User: What is the target?

Expert: It is FimT, a type IV pilus assembly protein from Rhizobium. The site is mainly a face of beta strands, where glycines and alanines lie among larger hydrophobic residues, bordered by polar loops. All structures and outcomes discussed here come from computation, not measurement.

User: The target sequence is: MSMKTLILSAAIVFASTAAFAGGNVSVTSQSGTGNMAATGQVGHGNFSGIGQVGKGNYAQSLQSGKNNISATAQFGKANQSYTNQAGKANLSATVQFGHSNYSETDQSGKGNMSVTVQH

The starting design, a 71-residue minibinder that meets the site with two helices, is: SPEDDEMIRAIEILLEILDLAEEENRRRLAAAKKKAGPKDRDEEEDLELIQRLLEEMKEQFRQLEEEAKQQ

The two are predicted to dock like this:
Amino acid sequence: MSMKTLILSAAIVFASTAAFAGGNVSVTSQSGTGNMAATGQVGHGNFSGIGQVGKGNYAQSLQSGKNNISATAQFGKANQSYTNQAGKANLSATVQFGHSNYSETDQSGKGNMSVTVQH
Amino acid sequence: SPEDDEMIRAIEILLEILDLAEEENRRRLAAAKKKAGPKDRDEEEDLELIQRLLEEMKEQFRQLEEEAKQQ
Repeated sequence: MSMKTLILSAAIVFASTAAFAGGNVSVTSQSGTGNMAATGQVGHGNFSGIGQVGKGNYAQSLQSGKNNISATAQFGKANQSYTNQAGKANLSATVQFGHSNYSETDQSGKGNMSVTVQH
Repeated sequence: SPEDDEMIRAIEILLEILDLAEEENRRRLAAAKKKAGPKDRDEEEDLELIQRLLEEMKEQFRQLEEEAKQQ
């Protein structure tokens, strides 16, 4: 894939990064202007995905523990998302579209599932 | 409508992320099954729970996407 193709694409392209066995996985794709993503992972087997398309979107994903999964998708302008997971096997998915949406998700314990859709 | 199109695109981004998470979960589940110890049985149970939650979550988003496409 050429560098021109990656720069000119408006579509989200997730590049797979190899992780060591038992490690954490973070995938982030940003398209547009001024989007910001911050991912923090402590522990083992945590997975975080953040996809942002548009202008000025902000996403933070913090995970501590084992086998937590976070997925955040923002399409639009000035959407803000904060996800915190502590424990084991917690699953969070956040979808924001439109503009100026705000979401904060806190999960602790084991096996909790959260779904957030905003516009 | 423009709002429905934005919703559809956002859901597609999320489903791509969930597909990657599911692929990784399947790999880890297979590895845990090969080890067959007590610690690995607890891991296997957690990964199986995650697999079921991922399947349910993906189905919920597919239904939302289908509804938005019919608007």

What does A21L do in helix 1?

Expert: It scores far below the starting design. The binder's Ala21 rests against target Phe47 and Ile69, and with leucine no reliable binding mode emerges. There is probably too little room for it.

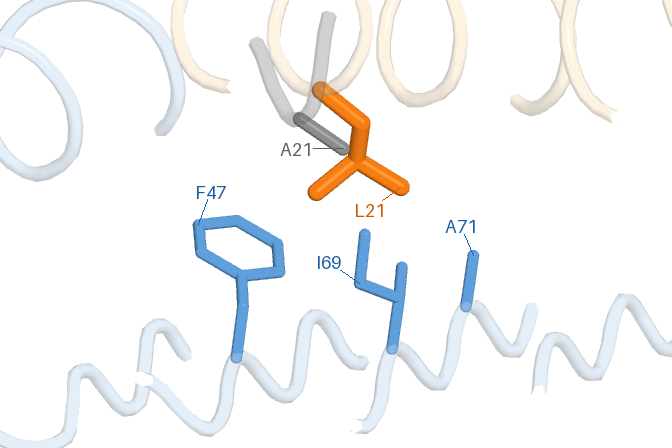
A21L is shown near target Phe47, Ile69 and Ala71, with the old side chain gray, the new one orange and target residues blue. Here and below, any dashes link polar atoms that lie close in one sampled model; only those that persist from model to model count as bonds in the text.

User: And A10F, in the same helix?

Expert: Predicted affinity falls sharply. The binder's Ala10 only grazes target Ala73, Phe75 and Val95 through Phe97, and the variant cannot be placed with confidence. Light contact need not mean space for a ring.

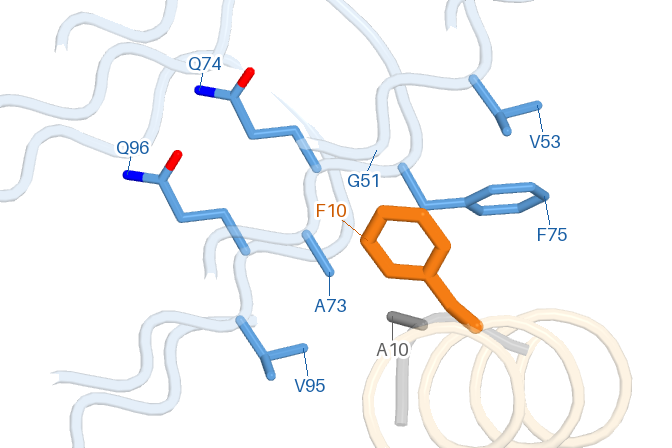
A10F is shown with target Ala73, Phe75 and Val95.

User: What about L53N in helix 2?

Expert: It ranks far higher and becomes the best design so far. Leucine touches target Leu91 and Met113, while asparagine keeps only Met113. A smaller polar residue may suit this edge of the hydrophobic patch, but the contacts alone don't explain the gain.

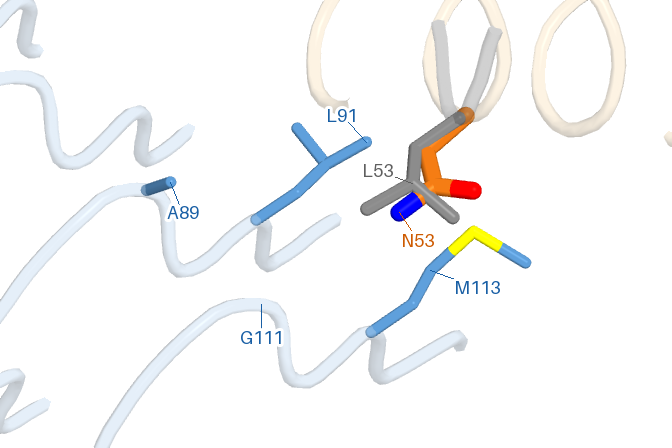
L53N is shown with target Leu91 and Met113.

User: Building on that, how do I13V and L54Q fare, one in each helix?

Expert: The variant underperforms in silico and is dropped. Valine keeps target Ala73 but no longer reaches Gly51 and Val53, while glutamine sets a polar group beside target Leu91. Either swap could erode hydrophobic packing.

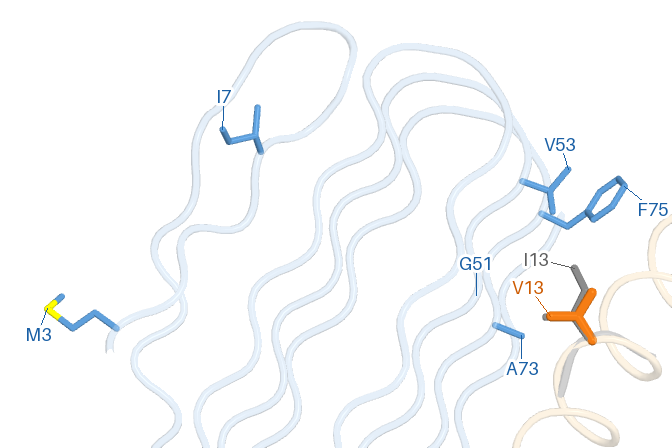
I13V is shown with target Gly51, Val53 and Ala73.

User: And N53M with L54I in helix 2?

Expert: Together they are predicted to weaken binding greatly. Methionine adds target Leu91 and Gly111 to the Met113 contact, and isoleucine trades target Leu91 for Ile69. The binder's Leu18 also leaves target Ala71, so the swaps may unsettle how both helices sit.

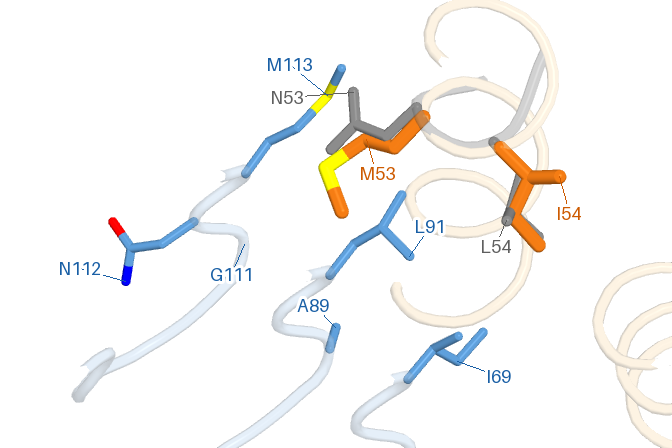
N53M and L54I are shown with target Ile69, Leu91 and Met113.

User: What do E16Q and R27K do in helix 1?

Expert: Predicted affinity holds about level, so neither is kept. Glutamine finds target Phe14 where glutamate has no stable partner, and lysine loses arginine's faint touch on target Ala19. Both positions seem peripheral.

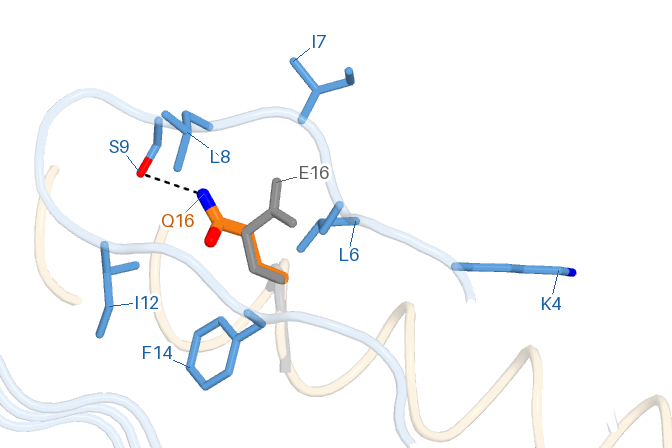
E16Q is shown with target Ile7, Ile12 and Phe14.

User: How about M7D, early in helix 1?

Expert: It ranks far lower. Aspartate still meets target Phe97, but binder Glu6 loses that ring and binder Ile13 loses target Gly51 and Val53. A short, charged side chain is probably a poor substitute for methionine against an aromatic surface.

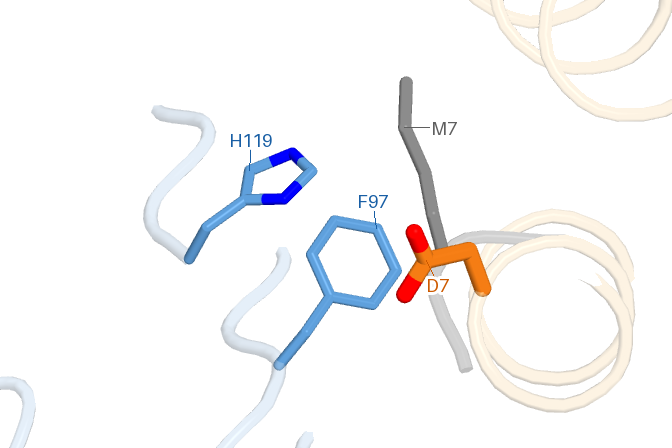
M7D is shown with target Phe97 and His119.

User: And L18N, midway along that helix?

Expert: It scores far below the best design so far. The binder's Leu18 touches target Ala71, and asparagine leaves the complex without a dependable arrangement. The leucine may also help hold the binder's helices together.

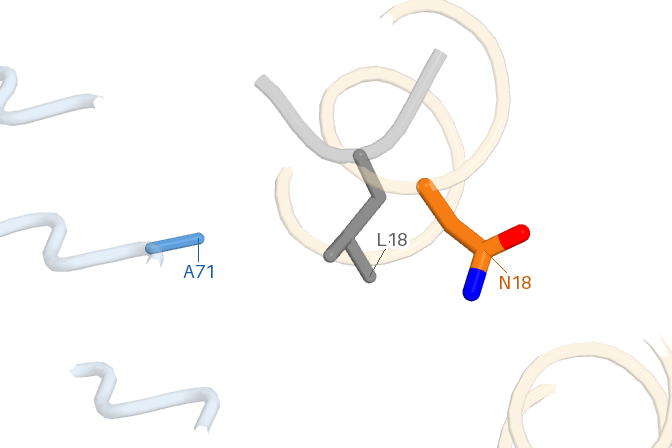
L18N is shown with target Ala71.

User: What happens with N53R and F61W in helix 2?

Expert: Predicted affinity falls steeply. Arginine adds a hydrogen bond to the backbone of target Gly111, but tryptophan loses phenylalanine's contact with target Ala93. Binder Leu14, Leu18 and Met57 also lose target Thr72, Ala71 and Val115, respectively. Bulk from either swap may lift the helices.

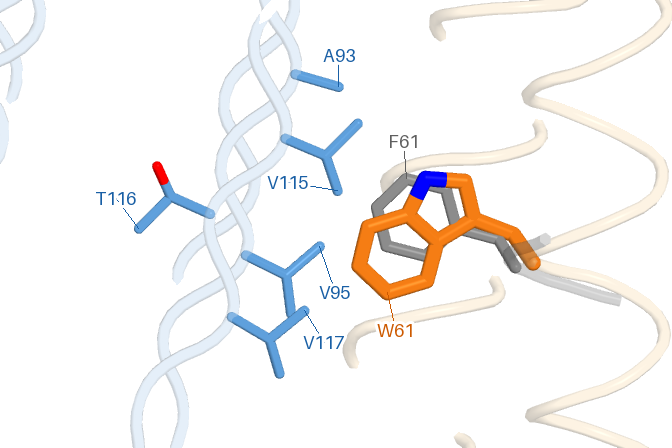
F61W is shown with target Ala93, Val95, Val115 and Val117.

User: And L20Q in helix 1 with L47I in helix 2?

Expert: The variant ranks about the same and is set aside. Glutamine lies against target Phe47 as leucine does, and isoleucine loosens the contact with target Asn67. Neither position appears to require leucine.

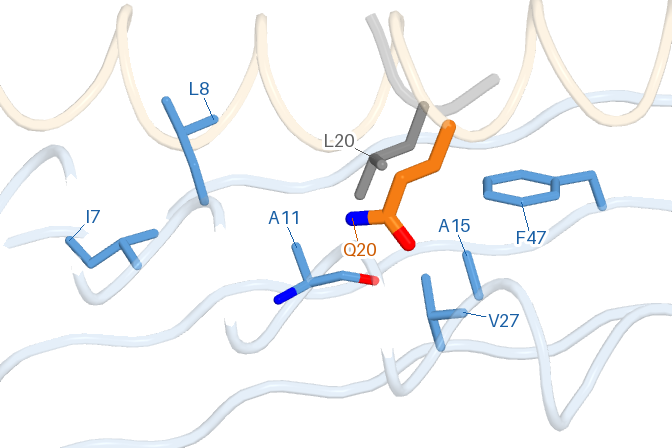
L20Q is shown with target Val27 and Phe47.

User: What about I17Y with A21V in helix 1?

Expert: The pair underperforms badly in silico. The binder's Ile17 lies over target Gly49, Ile50 and Ala71. Tyrosine hydrogen-bonds to that glycine's backbone, and valine keeps alanine's partners, target Phe47 and Ile69. But the binder shifts, pulling its Arg9 off target Phe75 and its Ile13 off target Gly51 and Val53. This flat patch seems unable to absorb the added bulk.

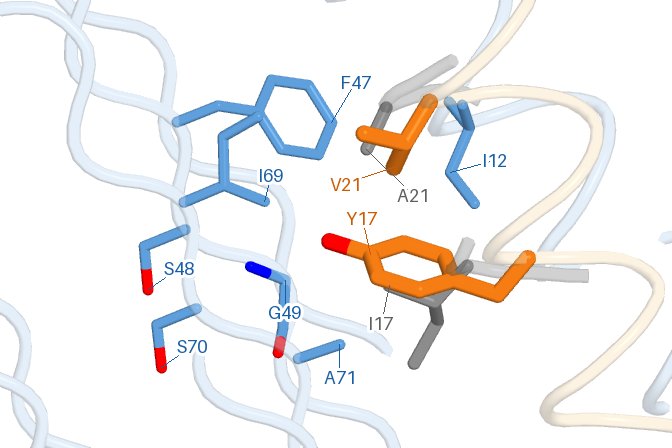
I17Y and A21V are shown with target Phe47, Gly49, Ile69 and Ala71.

User: And M7W with A21E, in that helix too?

Expert: They score far below the best design so far. The original residues cover target Phe97, Phe47 and Ile69, whereas the variant has no trustworthy placement. Crowding at binder position 21 would fit the leucine and valine results, though tryptophan may contribute.

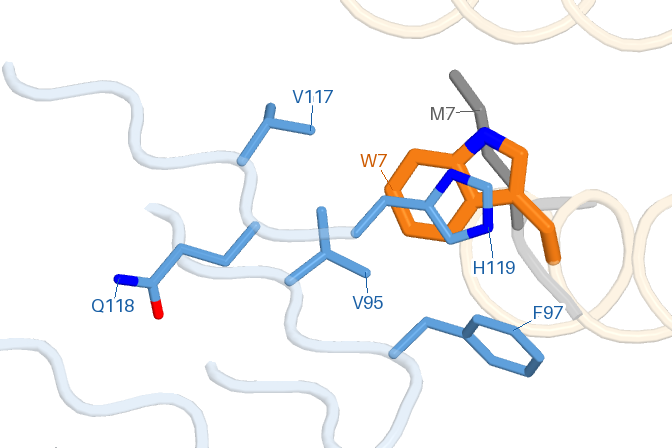
M7W is shown with target Val95, Phe97 and Val117.

User: What does R27V do, late in helix 1?

Expert: Predicted binding is essentially unchanged, and arginine stays. Either side chain only brushes target Ala19. Binder Ile17 and Leu20 pick up target Phe14 without evident benefit.

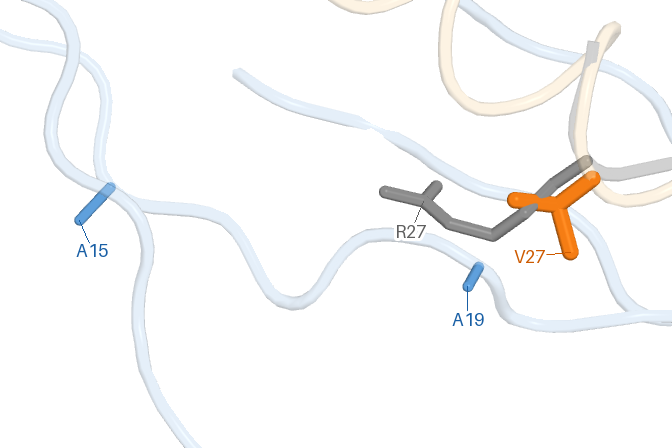
R27V is shown with target Ala15 and Ala19.

User: And L49P in helix 2?

Expert: It is predicted to weaken binding. Leucine's light touch on target Gly111 disappears, and binder Ala21 and Ile50 both lose target Ile69. Proline, lacking a backbone NH, probably distorts the helix, and added salt bridges to target Lys66 and Lys88 don't compensate.

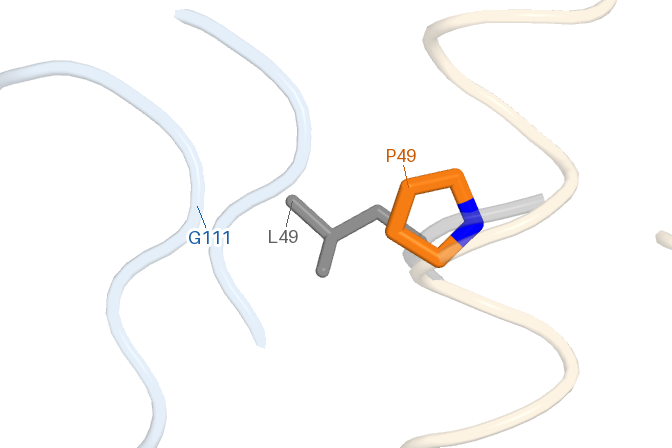
L49P is shown with target Gly111.

User: How do L14M and E24F fare in helix 1?

Expert: Predicted affinity rises, and both join Asn53 in the best design so far. Methionine keeps leucine's contacts with target Ala71, Thr72, Ala73, Ala93 and Val95, and adds Thr94. Where glutamate hardly reaches target Val25 and Phe47, phenylalanine settles against both, plus Phe14, Gly45 and Asn46. Broader nonpolar coverage plausibly outweighs binder Leu18 losing target Ala71 and binder Phe61 losing target Val117, but neither swap can be credited alone.

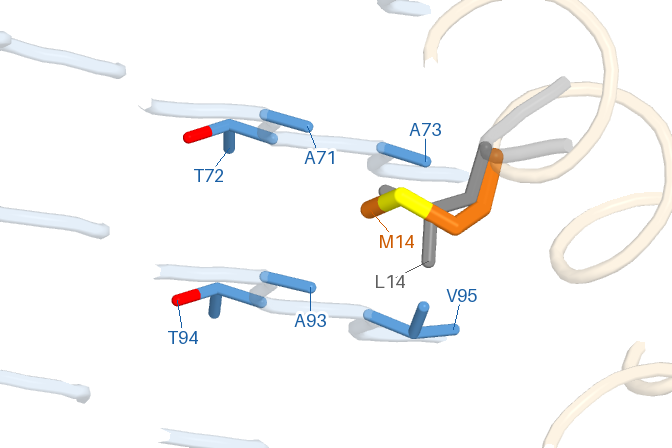
L14M is shown with target Ala71, Ala73, Thr94 and Val95.

User: From there, what about L20G in helix 1 and D42E in helix 2?

Expert: They score about level and aren't kept. Glycine gives up leucine's packing against target Ile7 and Phe47, while the longer glutamate reaches a salt bridge with target Lys110. The effects may cancel, or both may be small.

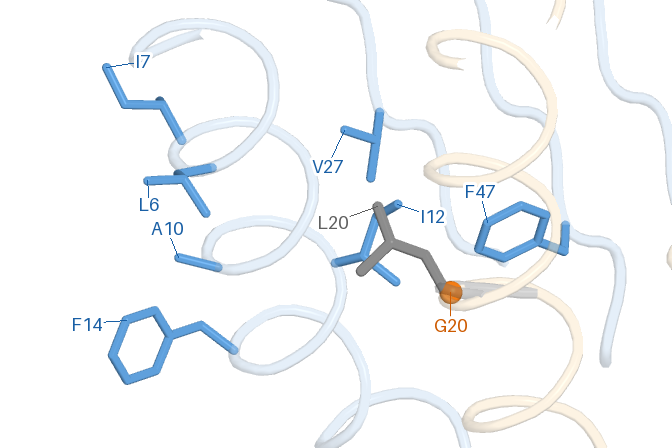
L20G is shown with target Ile7, Ile12 and Phe47.

User: And R9K in helix 1 with L47I?

Expert: The ranking hardly moves, so the design stays as it is. Lysine leans on target Phe75 like arginine, presumably through its hydrocarbon stem, and isoleucine again only skims target Asn67.

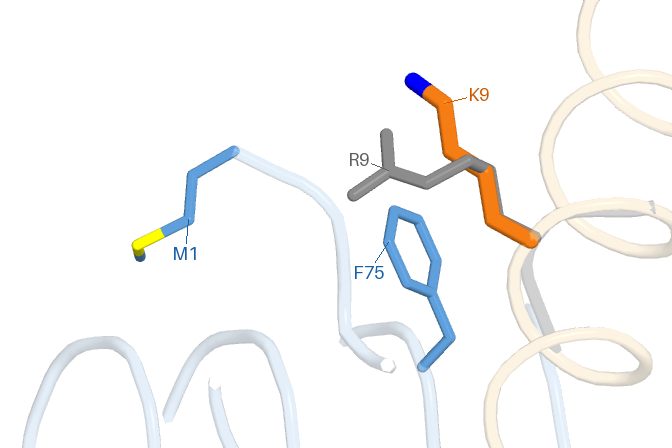
R9K is shown with target Met1 and Phe75.

User: What do L20F and F24L do, a helical turn apart?

Expert: The variant performs about equally in silico and isn't adopted. The new ring meets target Val13, Val27 and Phe47. Leucine retains target Val25 and Phe47, exchanging the old ring's other partners for Ala19 and Phe20. This patch seems to accept either hydrophobic arrangement.

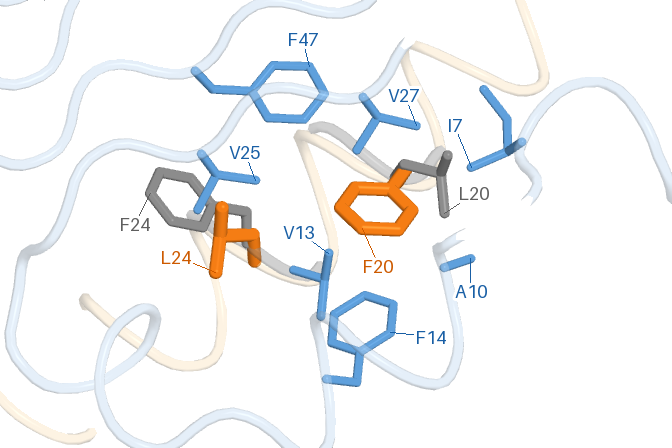
L20F and F24L are shown with target Val13, Val25, Val27 and Phe47.

User: And R9A in helix 1 with E56Q in helix 2?

Expert: Predicted affinity stays much the same, and neither is carried forward. Even alanine touches target Phe75, and glutamine just grazes target Met113 where glutamate has no lasting contact. Neither charge looks essential.

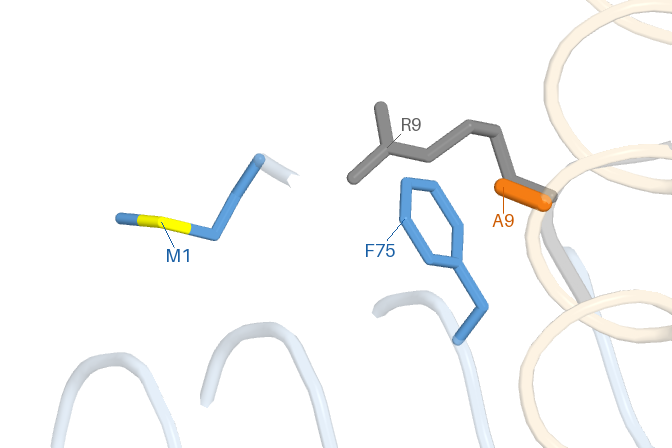
R9A is shown with target Met1 and Phe75.

User: Which design is best overall?

Expert: The one carrying L14M, E24F and L53N, which ranks far higher than the start and has a confidently predicted interface.

Its sequence is: SPEDDEMIRAIEIMLEILDLAEEFNRRRLAAAKKKAGPKDRDEEEDLELIQRNLEEMKEQFRQLEEEAKQQ

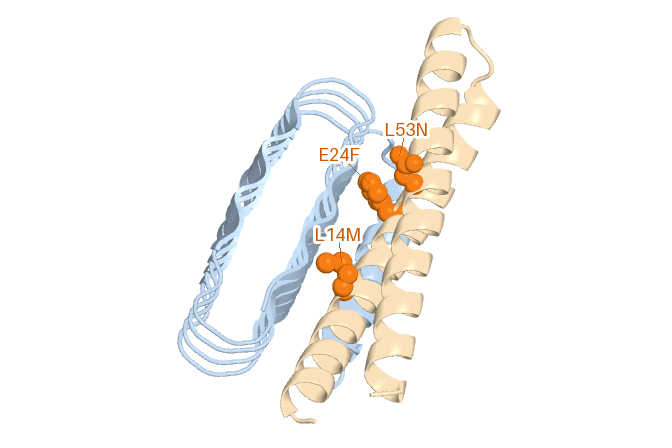
The final complex is shown with the target pale blue, the binder pale orange and the side chains changed by L14M, E24F and L53N as orange spheres.

User: So what does this target want from a binder?

Expert: The predictions favor two helices lying close against the strands. In binder helix 1, that means aliphatic Ile13, Met14 and Ile17 over the target's glycines and alanines, Met7 against target Phe97, a retained Leu18, and small alanines at 10 and 21. Position 24 suits a hydrophobic residue beside target Val25 and Phe47.

In binder helix 2, nonpolar Ile50, Leu54, Met57 and Phe61 cover the target from Ile69 across Leu91 to Val115, and asparagine is the favored residue among those tried at 53. Binder Glu43 and Asp46 pair with target Lys66 and Lys110, though no swap tests them. Binder positions 9, 16, 20, 27, 42, 47 and 56 appear tolerant.

The predictions disfavor bulk at binder positions 10 and 21, aspartate at 7, asparagine at 18 and proline within helix 2. Larger aromatics at 17 and 61 are also suspect, though seen only in paired swaps. An extra hydrogen bond or salt bridge is not expected to make up for disturbed hydrophobic packing.